# Changes to a minibinder against a DUF4136 domain

The binder covers a surface built largely from β-strands and their adjoining loops, where exposed backbone and hydrophobic side chains lie among several arginines and lysines. This surface belongs to a DUF4136 domain-containing protein from Rhodospirillales, and the minibinder is 77 residues long. Every structure and outcome described here is a computational prediction, and none comes from an assay.

Target sequence: MARGGWIGGAVTALLLAGCSSGLPPAASVDPAPVPGVALPFNARVMIFMGENDLKRKLSIQITRYQSEETKVLDGRRLAETAQTLLTKGFRQVEVNDPSIRPHIVVRLIGRPAWSKQDGTLKLGCGLDAWTADGVPLGNFVARWDSPMKVDYDADLGPGYAQCLKKPLDELLSSPNLARLAGAGFRDPHPKAAEEWMRGLGPIPAWK

Starting binder sequence: MEKILLDEDKEVYKKILKKLMEKIGVKSEEDVDVLEVEIGINEGFEEPEFKKIDENTFVLKIPENGEYYYLKVKRLK

Co-folded model of the target and the binder:
């Protein structure tokens, strides 16, 4: 995450994914099923996007003497991309729809960083996951250097898709998720799930 | 391409850029070229880090609000 002298695999591996366990990096392979459980997992996932997340915009200034900026809906591109990827691993994935009675709730991490020197949009991304009644399943993060192009709105989704591959592999391979899959992804206790999800704050309409 | 920044980060960016400009003796944004901007989750450092990379290239990294803010600039004059 540091530039210049401190961007290094060892620091990144220690501080985010590795700090909780010291585990090797998530596999660079395609998502693998948990042994004894076929993909997609028989689980319903809600992606939670708060109002600020839905409104989140990336501002792009083309020249230093121009006061006008182009704006891209970064939060929506992240959510759309994450939904597409998570649907490959789970039976049902919806954004901001608690009526599906989710087993799992996922919050998204998206942190675009910019390097004019390198000609790249350096994306930070991640998945923060819990059971619907609040048991942590893990926080999985990664970085991806996306070449800067003319149409950032069209390029941001593909960039996040590349960035999220590792976090998704880590979630799908996590021991916590394997334990839930072995137990059969039981519906959460309705009162506990409702109370925990209420603690997330207002759940705005996706569409 | 001159600058790419989330709208929610603009006020923090301005504050950090101003602080860096003061440290390197520059009074106008026209006299610096912002080379890199990063905002991320703070990994445990508690004090600002200022570093001169070369005669005209400087880095400021600041912990704030559970995050860190990193700015790399080149002094133009």
């Amino acid at each position: 995450m540091a530039r210049g002298g401190w961007i290094g695999g060892a620091v990144t591996a220690l501080l985010l994914a590795g700090c909780s366990s010291g585990l090797p990096p998530a596999a660079s392979v395609d998502p693998a099923p948990v042994p004894g459980v076929a993909l997609p997992f028989n689980a319903r996932v809600m992606i939670f996007m708060g109002e600020n997340d839905l409104k989140r915009k990336l501002s792009i200034q083309i020249t230093r003497y121009q006061s006008e900026e182009t704006k891209v809906l970064d939060g929506r591109r992240l959510a759309e991309t994450a939904q597409t990827l998570l649907t490959k691993g789970f039976r049902q994935v919806e954004v901001n729809d608690p009526s599906i009675r989710p087993h799992i709730v996922v919050r998204l991490i998206g942190r675009p960083a910019w390097s004019k020197q390198d000609g790249t949009l350096k994306l930070g991304c991640g998945l923060d996951a819990w059971t619907a009644d609040g048991v942590p399943l893990g926080n999985f993060v990664a970085r991806w250097d996306s070449p800067m192009k003319v149409d950032y709105d069209a390029d941001l989704g593909p960039g996040y898709a590349q960035c999220l591959k590792k976090p998704l592999d880590e979630l799908l391979s996590s021991p916590n998720l394997a334990r839930l899959a072995g137990a059969g992804f039981r519906d959460p206790h309705p009162k506990a799930a409702e109370e925990w999800m209420r603690g997330l704050g207002p759940i705005p309409a996706w569409k | 391409m001159e600058k790419i920044l989330l709208d929610e980060d603009k006020e923090v960016y301005k504050k950090i850029l101003k602080k860096l400009m003061e440290k390197i003796g520059v009074k106008s944004e026209e006299d610096v070229d912002v080379l890199e901007v990063e905002i991320g989750i703070n990994e445990g450092f508690e004090e600002p880090e200022f570093k001169k990379i070369d005669e005209n290239t400087f880095v400021l990294k600041i912990p704030e609000n559970g995050e860190y803010y990193y700015l790399k600039v080149k002094r133009l004059k």

Each variant is made from, and compared with, the best design so far, called the baseline. Changes always refer to binder residues.

1. Once p.Glu36Tyr is introduced, the design is predicted to become a much weaker binder. Glu36, in the binder's second strand, rests against target Ser115 and hydrogen-bonds to it, despite the like charge of target Asp118 nearby. Tyrosine removes that repulsion, yet the variant has no reliable docked position. A bulky ring may be unable to reproduce glutamate's fit against the serine. The starting design remains the baseline.

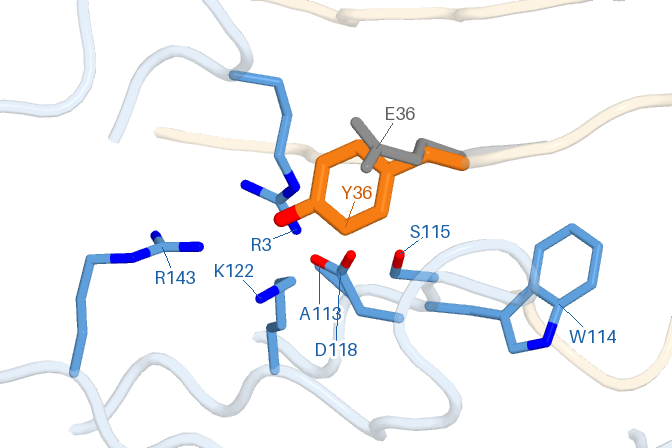
The p.Glu36Tyr change is laid onto the earlier pose near target Ser115, Asp118 and Lys122, with the old side chain gray, the new one orange and target residues blue. In every panel, a dashed line is a polar contact in that particular model; only those that persist from model to model count as bonds in the text.

2. When p.Asp9Leu is applied, contact with the target should weaken sharply. Asp9, in the first helix, forms a salt bridge with target Arg111. Leucine cannot pair with that charge, which plausibly explains why the model no longer places the binder with confidence. Asp9 stays.

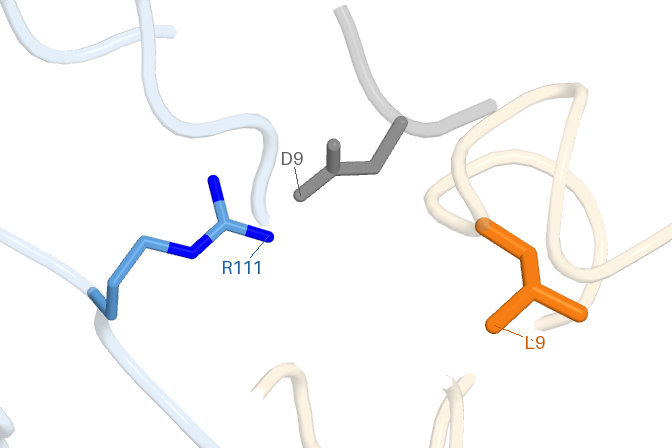
The p.Asp9Leu change is overlaid on the earlier pose beside target Arg111.

3. Against the baseline, p.Glu2Met is predicted to bind worse. Glu2, in the N-terminal loop, makes backbone hydrogen bonds with target Gln61 and Ile62, lies against Thr63 and Arg64, and forms salt bridges with Arg64 and Lys116. Methionine has a similar reach but no charge, and the variant's placement is uncertain. Losing the two salt bridges is a likely cause, and the change is dropped.

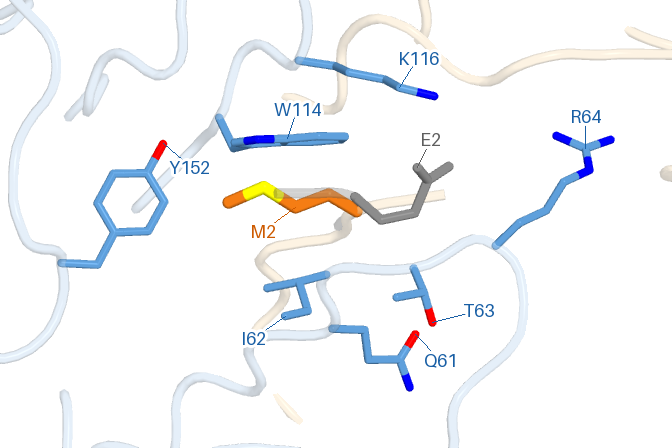
The p.Glu2Met change is shown with target Gln61, Ile62, Thr63, Arg64 and Lys116.

4. With p.Asp7Asn in place, the design becomes a far weaker binder in the prediction. Asp7, in the first helix, pairs its backbone with target Lys57, hydrogen-bonds to Ser59 and forms a salt bridge with Lys71, while sitting near the like charge of Glu69. Asparagine keeps nearly the same shape and can still hydrogen-bond, but no dependable pose emerges. This suggests that the carboxylate is worth more than the repulsion costs. Asp7 is retained.

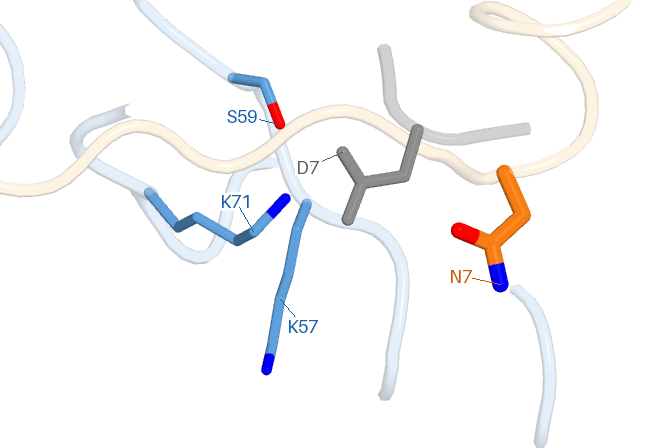
The p.Asp7Asn change is set on the earlier pose among target Lys57, Ser59 and Lys71.

5. When p.Val37Met/p.Glu43Val is applied, the modelled interaction weakens greatly. Val37, in the second strand, hydrogen-bonds backbone to backbone with target Trp114, whereas Glu43 lies in a loop with no lasting target contact. The variant fails to dock convincingly. Methionine favors a strand less than valine does and might loosen the pairing, but the two effects cannot be separated. Neither change is kept.

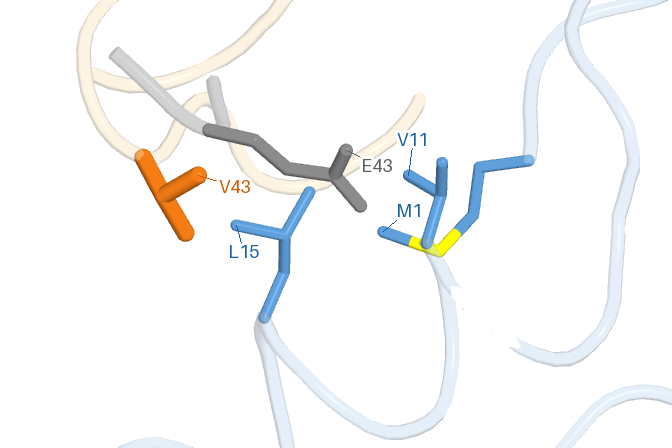
The p.Glu43Val change is superimposed on the earlier pose, with target Met1, Val11 and Leu15 drawn.

6. Compared with the baseline, p.Lys61Val/p.Glu67Leu is predicted to bind far better. Binder position 61, in the fourth strand, makes no consistent target contact before or after. In the fifth strand, Glu67 gives up a salt bridge with target Arg111, and Leu67 packs against that arginine instead.

The pose also shifts. Binder Glu2 gains contact with target Tyr152, binder Lys3 with target Trp114, and binder Leu6 with target Arg111, while binder Met1 leaves target Ile60, Ile62 and Tyr152. Arginine's aliphatic stem and flat head can support hydrophobic packing, so leucine may suit a spot where binder Glu8 and Asp9 already offer negative charge. Valine may also steady its own strand. Neither change is tested alone, so the credit belongs to the pair, and this variant becomes the baseline.

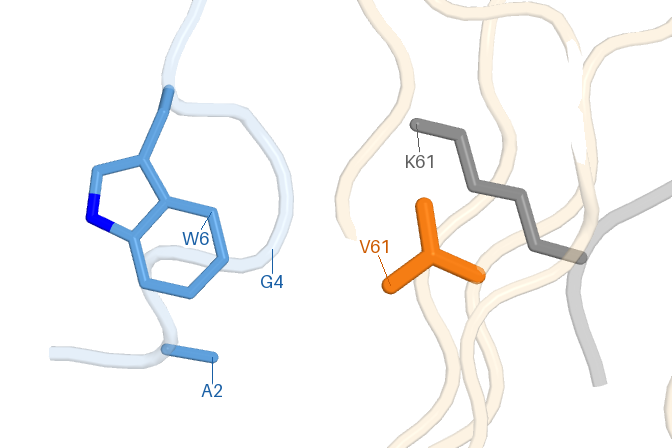
The p.Lys61Val change is shown with target Ala2, Gly4 and Trp6.

7. Once p.Met1Gln is introduced, the design is predicted to be neither a tighter nor a weaker binder. At the N-terminus, Met1 now rests on target Gly119, Thr120 and Met148, whereas glutamine only grazes Gln61, Thr63, Arg64 and Lys116. Binder Leu5 gains packing on target Trp114, and binder Glu36 trades its hydrogen bond to target Ser115 for a salt bridge with Lys122. Binder Glu2 loses target Tyr152, and binder Asp7 is no longer close to target Glu69. These gains and losses may cancel, or the terminal side chain may matter little. The baseline keeps Met1.

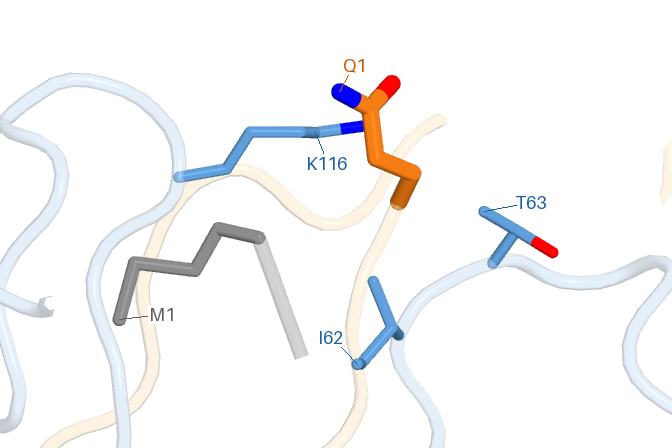
The p.Met1Gln change is shown near target Ile62, Thr63 and Lys116, with the old binder laid onto the new pose.

8. When p.Leu6Ile/p.Val59Thr is applied, binding should weaken markedly. Leu6, in the first strand, nestles against target Arg56, Asp74, Arg111 and Pro112, while binder Val59, in the fourth strand, has no regular contact with the target. No trustworthy complex is obtained. Isoleucine branches closer to the backbone and may fit the site poorly, though a polar threonine could equally disturb the binder's fold. Both changes are discarded.

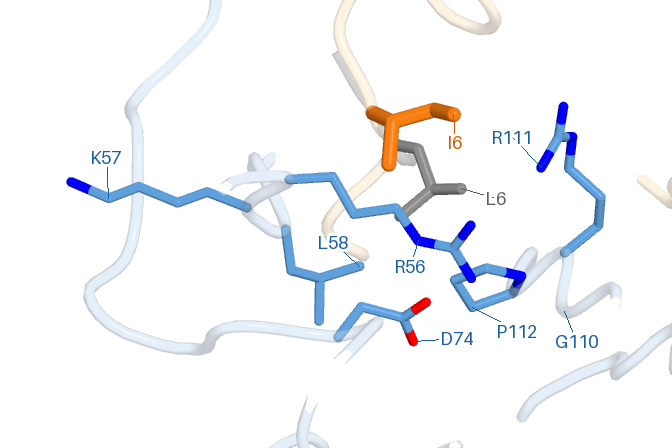
The p.Leu6Ile change is placed on the earlier pose among target Arg56, Asp74, Arg111 and Pro112.

9. Relative to the baseline, p.Tyr13Trp is much worse in predicted binding. Tyr13, in the first helix, lies against target Gln61. Tryptophan is still aromatic, but the model cannot settle on a pose for the variant. The larger double ring may not fit where the helix meets the target. Tyr13 remains.

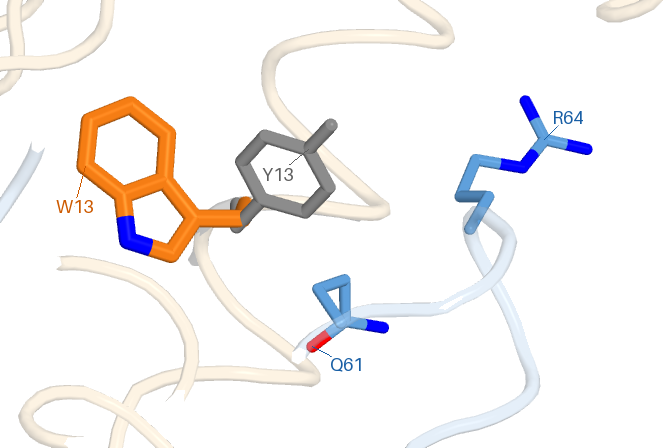
The p.Tyr13Trp change is overlaid on the earlier pose near target Gln61 and Arg64.

10. Once p.Ile4Phe/p.Glu36Asp is introduced, the design becomes a much weaker binder by computation. Ile4, in the first strand, sits in a hydrophobic patch formed by target Leu58, Leu121 and Tyr152, and binder Glu36 still bonds to target Ser115. The variant's docking is unresolved. Phenylalanine might overfill the patch, and aspartate might keep the charge without the necessary reach. Either could account for the result, and the baseline stands.

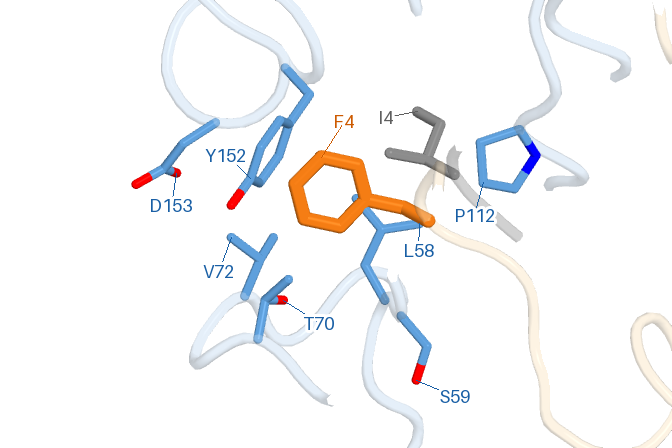
The p.Ile4Phe change is laid onto the earlier pose near target Leu58, Pro112 and Tyr152.

11. When p.Lys18Tyr is applied, contact with the target is expected to weaken greatly. Lys18, in the first helix, only brushes target Arg64, yet with tyrosine here the binder has no credible placement. So faint a contact does not explain so large a loss. The change is not carried forward.

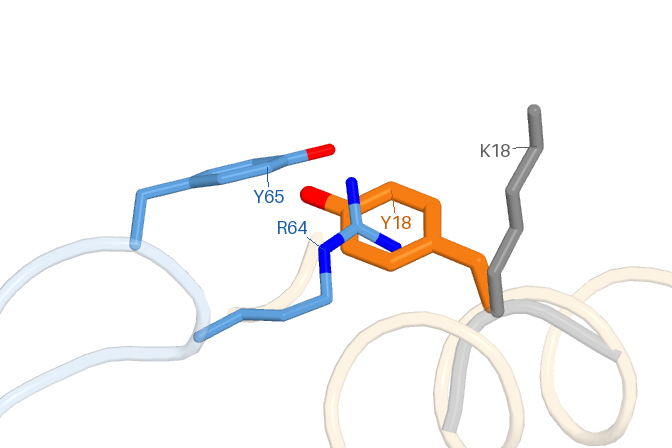
The p.Lys18Tyr change is set on the earlier pose near target Arg64 and Tyr65.

12. Set against the baseline, p.Ile41Pro is predicted to bind better. Ile41, in the second strand, packs against target Ile109 and Val141, and proline touches the same two residues, so the contacts alone do not explain the gain. Its compact, nonpolar ring may preserve the packing while holding the backbone in a suitable shape. This variant becomes the baseline.

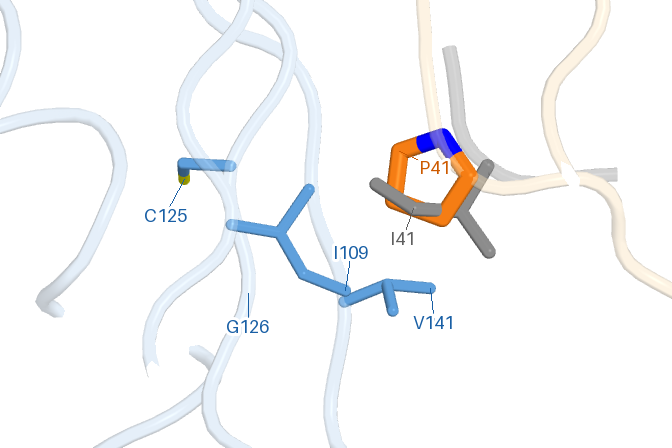
The p.Ile41Pro change is shown with target Ile109, Cys125, Gly126 and Val141.

13. With p.Glu2Phe/p.Pro41Lys introduced, the design is predicted to become a far weaker binder. In the current pose, binder Glu2 lies against target Ile60 and Tyr152, and binder Pro41 against target Ile109 and Val141. The variant finds no convincing position on the target. Lysine brings a charge to a nonpolar patch and removes proline's rigidity. Phenylalanine looks suited to its neighbors, but methionine at position 2 also fared worse, albeit in the earlier pose. The blame cannot be divided, and both changes are dropped.

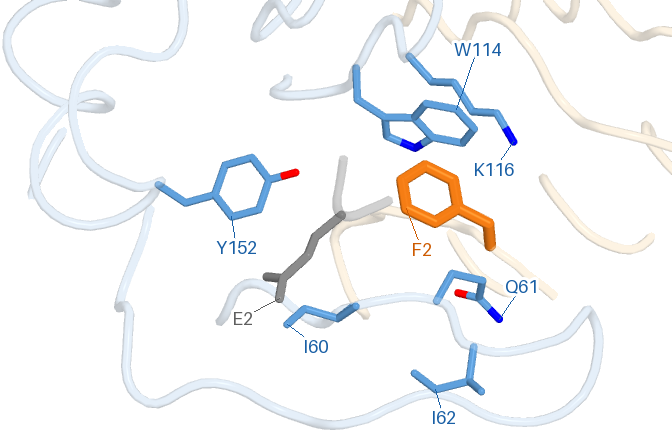
The p.Glu2Phe change is superimposed on the earlier pose near target Ile60, Trp114 and Tyr152.

14. When p.Glu8His/p.Val37Ile is applied, the interaction should weaken severely. Glu8, in the first helix, forms a salt bridge with target Arg111. Binder Val37 packs on target Ala113 and Trp114 while pairing with the latter's backbone. The model gives no dependable arrangement for the variant. Histidine lacks the negative charge, and isoleucine adds bulk where space may be tight, so either or both could be responsible. The baseline is unchanged.

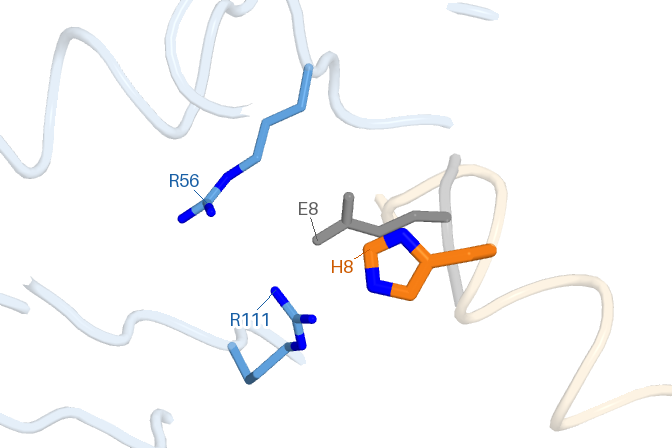
The p.Glu8His change is placed on the earlier pose beside target Arg56 and Arg111.

15. In comparison with the baseline, p.Leu6Trp/p.Pro41Phe has far worse predicted binding. Both changes put large aromatics at existing packing sites: binder Leu6 against target Arg56, Asp74, Arg111 and Pro112, and binder Pro41 against target Ile109 and Val141. The binder can no longer be positioned with confidence. Crowding at one or both sites is a reasonable inference, and neither change is adopted.

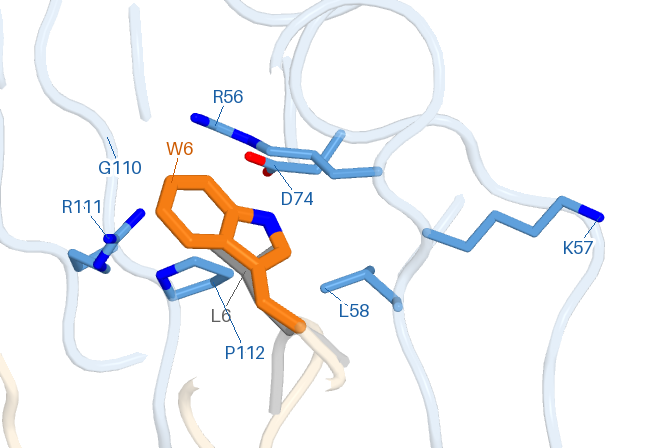
The p.Leu6Trp change is overlaid on the earlier pose among target Arg56, Asp74, Arg111 and Pro112.

16. Once p.Glu36Arg is introduced, the design is expected to become a much weaker binder. Arginine could in principle turn the repulsion between binder Glu36 and target Asp118 into an attraction, but no reliable pose forms. It may disrupt the contact with target Ser115 and bring positive charge too near target Lys122. Together with the tyrosine and aspartate variants, this suggests that glutamate's length and charge both matter, although aspartate appears only alongside another change. Glu36 stays.

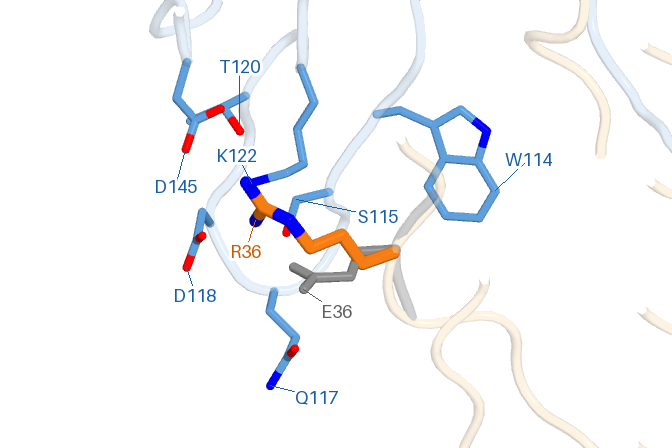
The p.Glu36Arg change is laid onto the earlier pose near target Ser115, Asp118 and Lys122.

The best design overall is variant 12, which carries p.Ile41Pro/p.Lys61Val/p.Glu67Leu. It is predicted to bind far better than the starting design, and its interface is modelled with confidence.

Final binder sequence: MEKILLDEDKEVYKKILKKLMEKIGVKSEEDVDVLEVEIGPNEGFEEPEFKKIDENTFVLVIPENGLYYYLKVKRLK

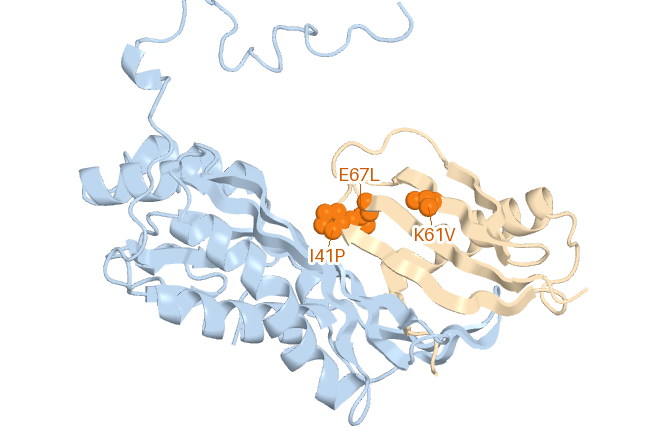
The whole final complex is shown with the target pale blue, the binder pale orange and the side chains that differ from the start as orange spheres.

The predictions favor a binder that pairs its backbone with two stretches of this target. Binder Lys3, Leu5 and Asp7 bond to target Gln61, Ser59 and Lys57, while binder Leu35 and Val37 bond to target Lys116 and Trp114. Modest nonpolar side chains supply much of the packing: binder Ile4 on target Leu121 and Tyr152, Leu6 by target Pro112, Val37 on target Ala113 and Trp114, and Pro41 on target Ile109 and Val141. Tyrosine is preferred to tryptophan at binder position 13, against target Gln61.

Around target Arg111, the favored arrangement combines charge from binder Glu8 and Asp9 with packing from Leu6, Ile39 and Leu67, the last introduced together with Val61. The models also prefer aspartate at binder position 7, by target Ser59, and glutamate at position 36, by target Ser115, even with like charges nearby. Binder Asp33 and Glu38 form further salt bridges, with target Lys116 and with Lys122 and Arg143 respectively, though neither is varied here.

The predictions argue against replacing the acids at binder positions 2, 7, 9 and 36, or putting larger aromatics at 13 and 18. Extra bulk at 4, 6, 37 and 41, lysine at 41 and histidine at 8 also look unfavorable, but that evidence comes only from paired changes. Position 1 appears more forgiving, accepting glutamine with little change in predicted binding.